The target is a DUF2712 domain-containing protein from Lactobacillus, possibly just one domain of it.

Target sequence: MKRKTLKSGLVAALGTAMLAVGTTGIASANNHSDSLFDFTLGRFQTSSFSAPRLKTDKSRSYAKVTEIGVGQAHIWTIRANGASIDTGSVDLGQGESAKIYNRAYEMYGRTNIELGVHARDWRAVRVHVRGLWSPDSV

Starting minibinder: DLTELWRKLGKKSEKEVKKAAEKLGKNMSPEEREELVESVLQLAKNAKRMGGSAEILLPKIYPKKEFKEFLEQVFNA

In silico complex, binder last:
């Protein structure tokens, strides 16, 4: 397919998100297996997004930050097409994890969602962050 | 307000966004300016993707005033 719009930017995010997408074949089971995310978070709180993964039940999503260069990551979820899924958000530092509320399944049934991440601190330089996430948490 | 600024950002073409970001970064090093341009282009893509959901999402994603002030700078560049 020829793309009219150049898909430039997000090179680091796209590379790490592609690694996270390798297990997309688990359509009928609960999708609680963790995927890696590995981002260089941009200045000015620009967001990085994971590859989409299927939300399959009412459980919260899960994220853990295993490494972060400084401060905390602000993390939320969003439907792959950009629609709201009534997401909560969390701030996670190195070694911290949380379940993230959303109503993706309640609102749309089985649907692809993404993890969104930016540096929590406005004044942060670019910040490397690495962690694990899953759409379902059970 | 942030929602209006965000939606306006999503309506700009990639070329318009690049020009605004380059002007905003005119006093930065070339490397920093390139990173600013990439960052603002990504914000514009996100704004376009959110569309009508922005009003609900933005308070959750960008609760602090510094982000709104940054967007104002992009539009005032």
């Amino acid at each position: 397919m020829k793309r009219k719009t150049l898909k430039s930017g997000l090179v680091a995010a796209l590379g790490t998100a592609m690694l996270a997408v390798g297990t997309t074949g688990i359509a009928s089971a609960n999708n609680h297996s963790d995927s890696l995310f590995d981002f260089t978070l941009g200045r000015f709180q620009t967001s990085s997004f994971s590859a989409p993964r299927l939300k399959t039940d009412k459980s919260r999503s899960y994220a853990k930050v295993t490494e972060i260069g400084v401060g905390q990551a602000h993390i939320w979820t969003i439907r792959a097409n950009g629609a709201s899924i009534d997401t909560g958000s969390v701030d996670l530092g190195q070694g911290e994890s949380a379940k993230i509320y959303n109503r993706a399944y309640e609102m749309y049934g089985r649907t692809n969602i993404e993890l969104g991440v930016h540096a929590r601190d406005w004044r942060a330089v670019r910040v490397h962050v690495r962690g694990l996430w899953s759409p379902d948490s059970v | 307000d942030l929602t209006e600024l965000w939606r306006k950002l999503g309506k700009k073409s990639e070329k318009e966004v690049k020009k605004a970001a380059e002007k905003l970064g005119k006093n930065m090093s070339p490397e920093e300016r390139e990173e600013l341009v990439e960052s603002v282009l990504q914000l514009a893509k996100n704004a376009k993707r959110m569309g009508g959901s922005a009003e609900i999402l933005l308070p959750k994603i960008y609760p602090k005033k510094e982000f709104k002030e940054f967007l104002e700078q992009v539009f005032n560049a």

All structures and binding outcomes here are computed predictions, not measurements.

Problem: What does Ile61Val do in the binder's fourth helix?

Solution: Predicted binding is improved, and this variant becomes the working design. Like isoleucine, valine packs against target Trp76 and hydrogen-bonds through its backbone to target His118. Nearby, binder Ser53 gains a hydrogen bond to the target's Gly82 backbone while some packing is lost, so the cause is unclear.

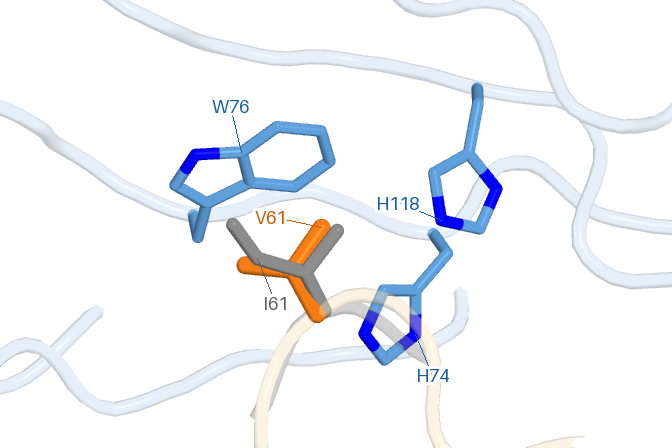
Ile61Val beside target His74, Trp76 and His118, with the old side chain gray, the new one orange and target residues blue. Here and below, any dashes link polar atoms that lie close in one sampled model; some don't hold up in repeat predictions, and the text doesn't count them.

Problem: How does Arg49Lys, in the third helix, fare?

Solution: It is expected to enhance affinity greatly and is carried forward. Lysine keeps arginine's packing on target Phe49 and salt bridge to Glu114, and adds a hydrogen bond to the target's Ala80 backbone. Binder Met50 also settles against target Phe49 and Ile78. The slimmer cation probably fits this spot better.

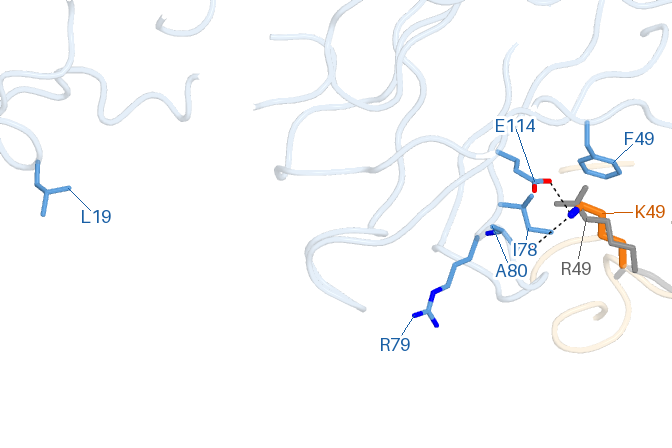
Arg49Lys with target Phe49, Ala80 and Glu114.

Problem: What follows from Asn46Met, one turn earlier in that helix?

Solution: The modelled interface deteriorates sharply, and the swap is dropped. Asparagine rests on target Ser47 and hydrogen-bonds to its backbone; with methionine, no reliable binding arrangement emerges. A longer, nonpolar side chain may be ill-suited to this polar contact.

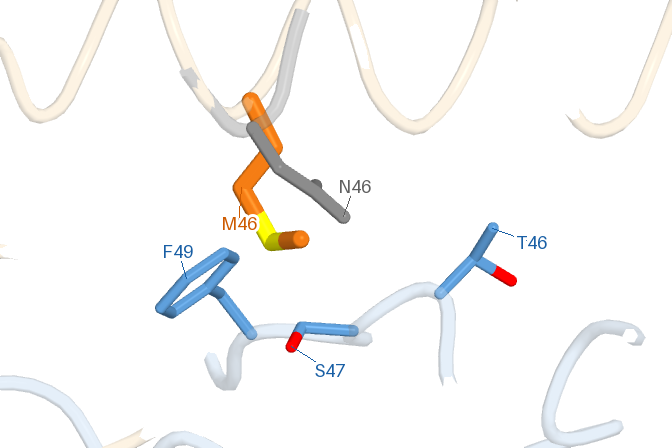
Asn46Met laid onto the earlier design's pose, near target Thr46, Ser47 and Phe49.

Problem: What happens with Leu57Ile in the fourth helix?

Solution: This variant is far inferior by the score and is set aside. Leucine packs on target Ile78 and Ser84, whereas isoleucine meets Trp76 instead. Binder Ser53 also loses its hydrogen bond to the target's Ser84 backbone. Branching closer to the main chain may change how the helix sits.

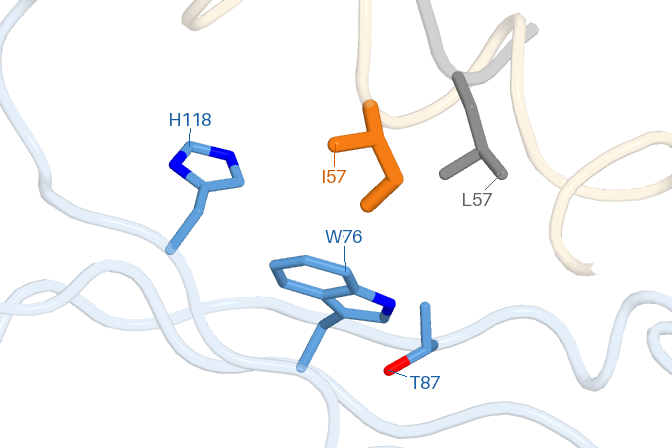
Leu57Ile near target Trp76, Thr87 and His118, with the old binder laid onto the new pose.

Problem: What is the effect of Leu2Pro, at the start of the first helix?

Solution: It is predicted to weaken binding, so leucine stays. Neither residue makes lasting contact with the target, and the mixed gains and losses elsewhere offer no clear explanation.

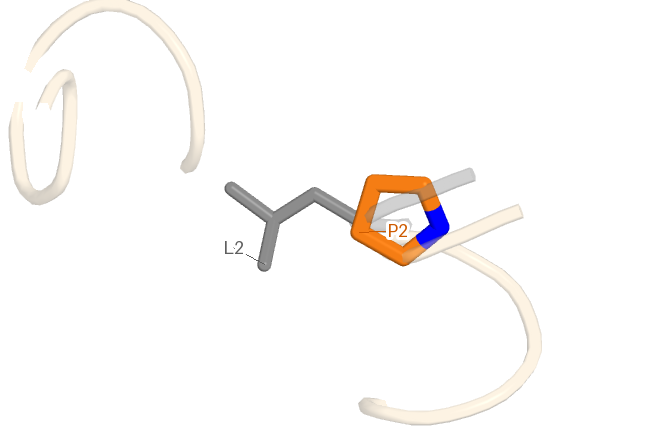
Leu2Pro, with no target residue close enough to draw.

Problem: How do Ile56Glu and Val61Ile act together in the fourth helix?

Solution: The modelled interface improves, and both swaps enter the working design. Ile56 only packed on target Ser84; glutamate hydrogen-bonds to that residue and to the backbone of target Asp86 and Thr87. It lies close to Asp86's like charge, which a new salt bridge from binder Lys60 to Asp86 may offset. The restored Ile61 packs on target His74 and His118 as well as Trp76, though valine's backbone bond to His74 goes. Neither swap can be credited alone.

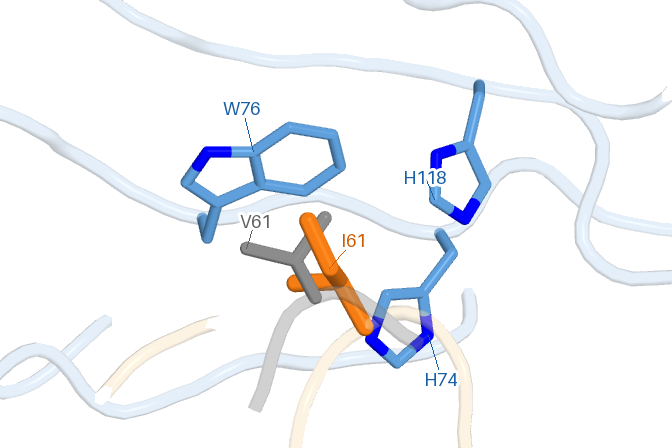
Val61Ile with target His74, Trp76 and His118.

Problem: What comes of pairing Asn46Ser with Phe70Leu, in the fifth helix?

Solution: Predicted binding is greatly reduced, and neither is kept. The model finds no dependable placement for the binder. Serine may fall short of the target's Ser47 backbone, and leucine lacks the ring that binder Phe70 sets against target Phe44 and Trp122. Either could be responsible.

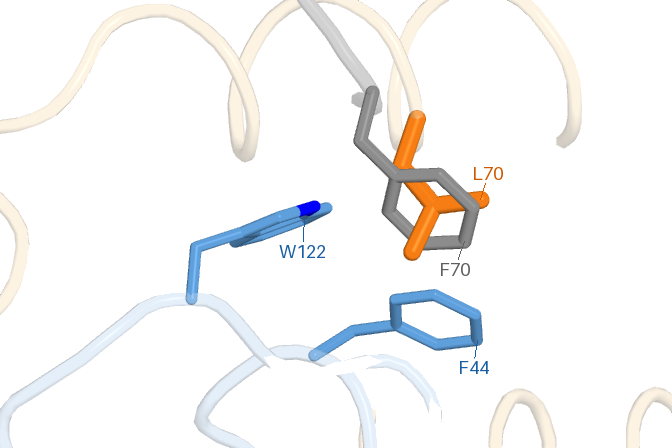
Phe70Leu with target Phe44 and Trp122.

Problem: How does the binder respond to Ser53Glu, in the loop between its third and fourth helices, plus Phe70Tyr?

Solution: The pair is expected to reduce affinity substantially and is discarded. Serine hydrogen-bonds to the target's Gly82 backbone and packs on Ser84, while glutamate only grazes Ala83 and Ser84. Tyrosine still packs on target Phe44 and Trp122. That points toward the loop swap, without isolating it.

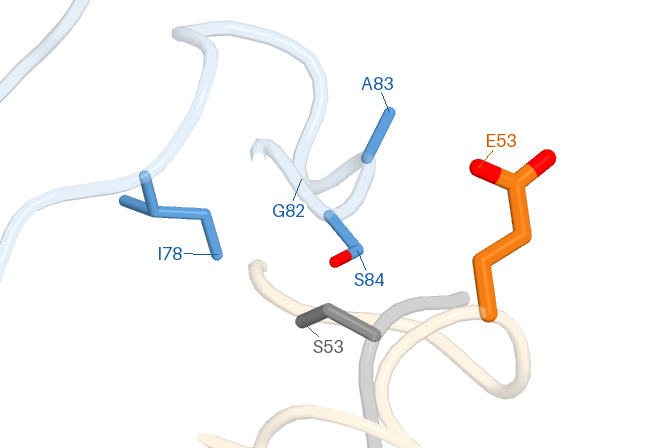
Ser53Glu with target Ile78, Gly82, Ala83 and Ser84.

Problem: What does Met50Leu do in the third helix?

Solution: The variant is inferior by the score, so methionine remains. Methionine spans target Phe49 and Ile78, but leucine reaches only Ile78. Binder Glu56 also loses its bonds to the target's Asp86 and Thr87 backbone. A long, flexible side chain seems better at bridging these hydrophobic residues.

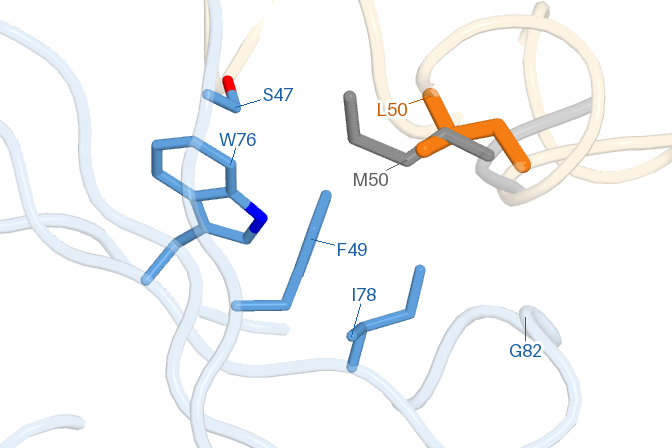
Met50Leu with target Phe49, Trp76 and Ile78.

Problem: What about the loop swaps Ser53Gln and Tyr62Phe together?

Solution: They are predicted to weaken binding and are not adopted. Glutamine touches more of the target than serine, adding packing on Ile78, Gly82 and Ala83 and a bond to the Arg79 backbone. However, binder Met50 loses its packing and Lys49 its bond to target Ala80, perhaps through crowding. Phenylalanine keeps tyrosine's packing on target Gln45 and His118 but, lacking the hydroxyl, loses the bond to Gln45's backbone. The two effects cannot be separated.

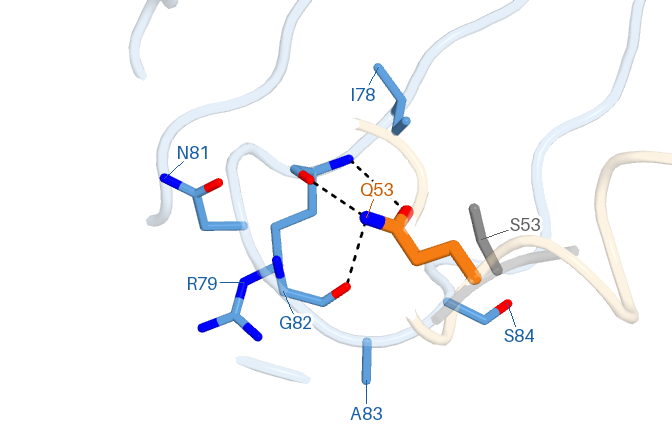
Ser53Gln with target Ile78, Arg79, Gly82, Ala83 and Ser84.

Problem: How does Leu43Lys, in the third helix, compare?

Solution: Predicted binding is essentially unchanged, and the working design keeps leucine. Packing on target Thr46 gives way to hydrogen bonds with the target's Phe44 and Gln45 backbone. Other binder residues gain contacts with target Arg43 and Phe44, while binder Asn46 leaves target Ser47. These exchanges appear to cancel.

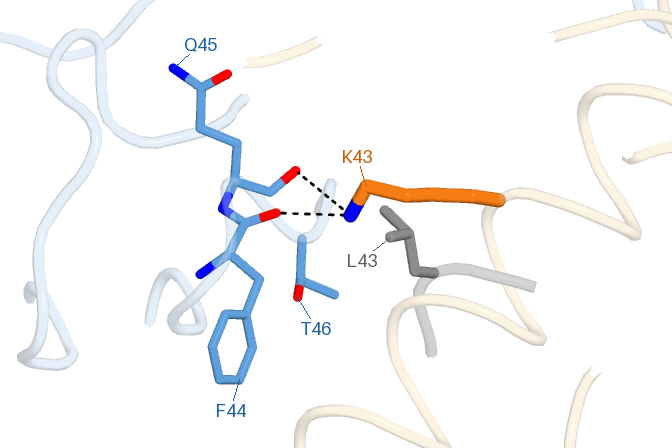
Leu43Lys with target Phe44, Gln45 and Thr46.

Problem: What results from Ser39Trp in the same helix?

Solution: The modelled interface deteriorates severely, and serine is retained. Serine nestles against target Phe44; with tryptophan, no convincing complex forms. There is probably too little room for so bulky a side chain.

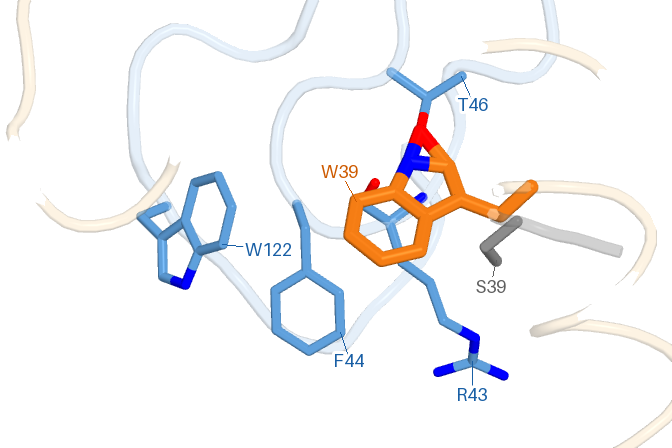
Ser39Trp with target Arg43, Phe44, Thr46 and Trp122.

Problem: What does Lys49Gln change?

Solution: It is expected to reduce affinity greatly and is rejected. Lysine engages target Phe49, Ala80 and Glu114, whereas the glutamine variant has no trustworthy bound position. Glutamine can donate hydrogen bonds but cannot form the salt bridge that both arginine and lysine make, suggesting that positive charge matters here.

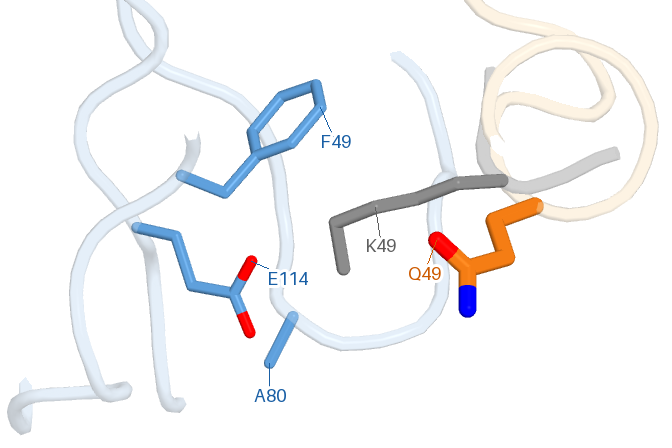
Lys49Gln laid onto the earlier design's pose, near target Phe49, Ala80 and Glu114.

Problem: How does Glu56Phe play out?

Solution: Predicted binding is much reduced, so glutamate stays. Phenylalanine merely brushes target Ser84, giving up the hydrogen bonds to Ser84, Asp86 and Thr87. Binder Met50 loses its packing too. Those bonds apparently outweigh any repulsion from target Asp86.

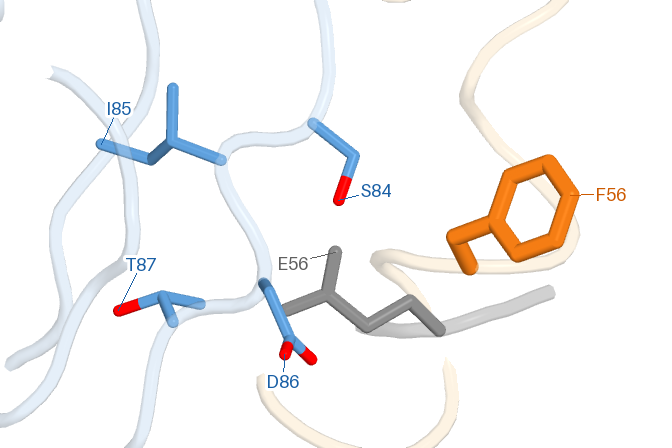
Glu56Phe with target Ser84, Ile85, Asp86 and Thr87.

Problem: What happens when Ser39Arg is combined with Lys60Ala?

Solution: This variant ranks far lower by the score and is left behind. It yields no reliable binding geometry. Arginine may crowd target Phe44, as tryptophan seems to, while alanine cannot make lysine's salt bridge to target Asp86 or its bond to the Thr87 backbone. Each swap's share is unknown.

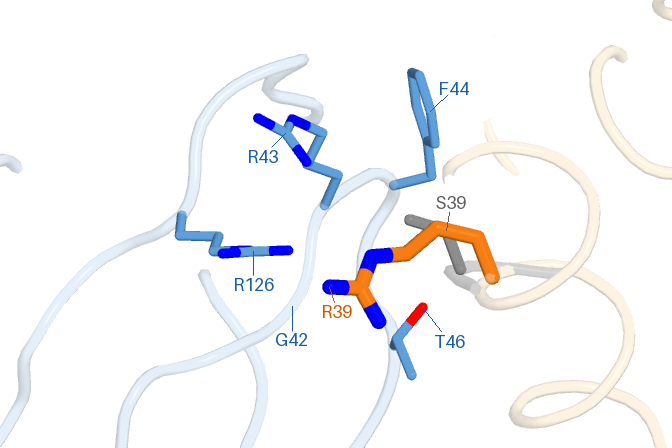
Ser39Arg with target Arg43, Phe44 and Arg126.

Problem: What is the outcome of Glu38Trp with Lys49Thr, both in the third helix?

Solution: Together they are predicted to weaken binding drastically, and the working design stands. No credible docking is found. The swaps remove the charges behind the salt bridges from binder Glu38 to target Arg126 and from binder Lys49 to target Glu114. The result fits a need for a cation at binder position 49, though tryptophan may also contribute.

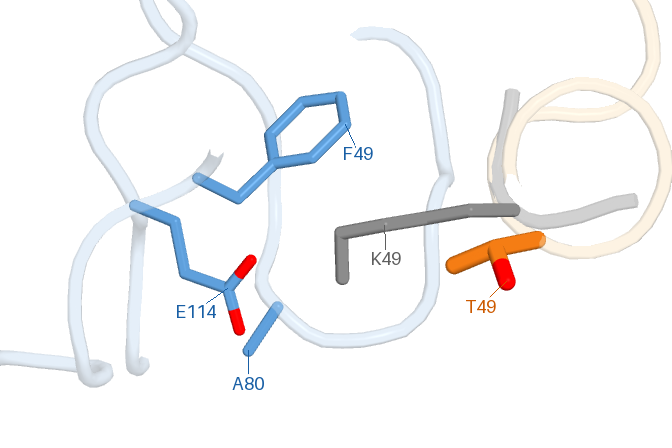
Lys49Thr laid onto the earlier design's pose, near target Phe49, Ala80 and Glu114.

The best design overall is the Ile56Glu and Val61Ile variant. With position 61 back to isoleucine, it differs from the start only by Arg49Lys and Ile56Glu. Its predicted binding is far better than the start's, and its interface is modelled with confidence.

Final sequence: DLTELWRKLGKKSEKEVKKAAEKLGKNMSPEEREELVESVLQLAKNAKKMGGSAEELLPKIYPKKEFKEFLEQVFNA

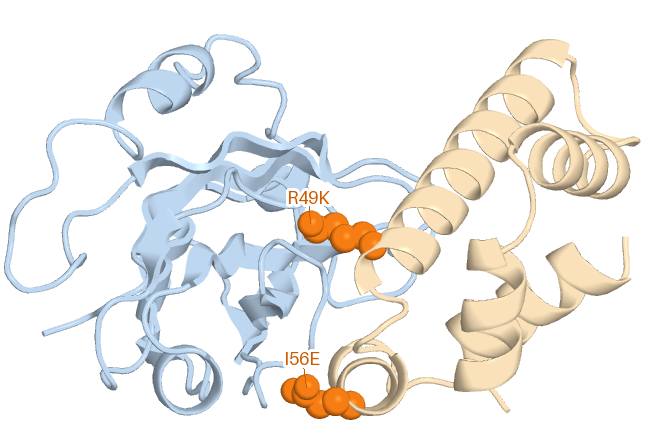
The final complex, target pale blue and binder pale orange, with side chains that differ from the start as orange spheres.

Against this target, the predictions favor a cation at binder position 49, preferably lysine, facing target Glu114 and Ala80. They also favor glutamate at 56, bonding to the target's Ser84 to Thr87 loop, with binder Lys60 pairing with target Asp86. Hydrophobic packing comes from binder Met50 on target Phe49 and Ile78, Leu57 on target Trp76 and Ile78, and isoleucine or valine at 61 on target Trp76.

On the binder, the predictions support keeping a small residue at 39 and asparagine at 46, while 43 accepts leucine or lysine. Ser53, Lys60, Tyr62, Phe70 and Glu38 seem worth keeping too, although they were changed only in pairs. The changes to avoid are loss of charge at 49, bulk at 39, phenylalanine at 56, proline at 2, and even the conservative-looking Met50Leu and Leu57Ile.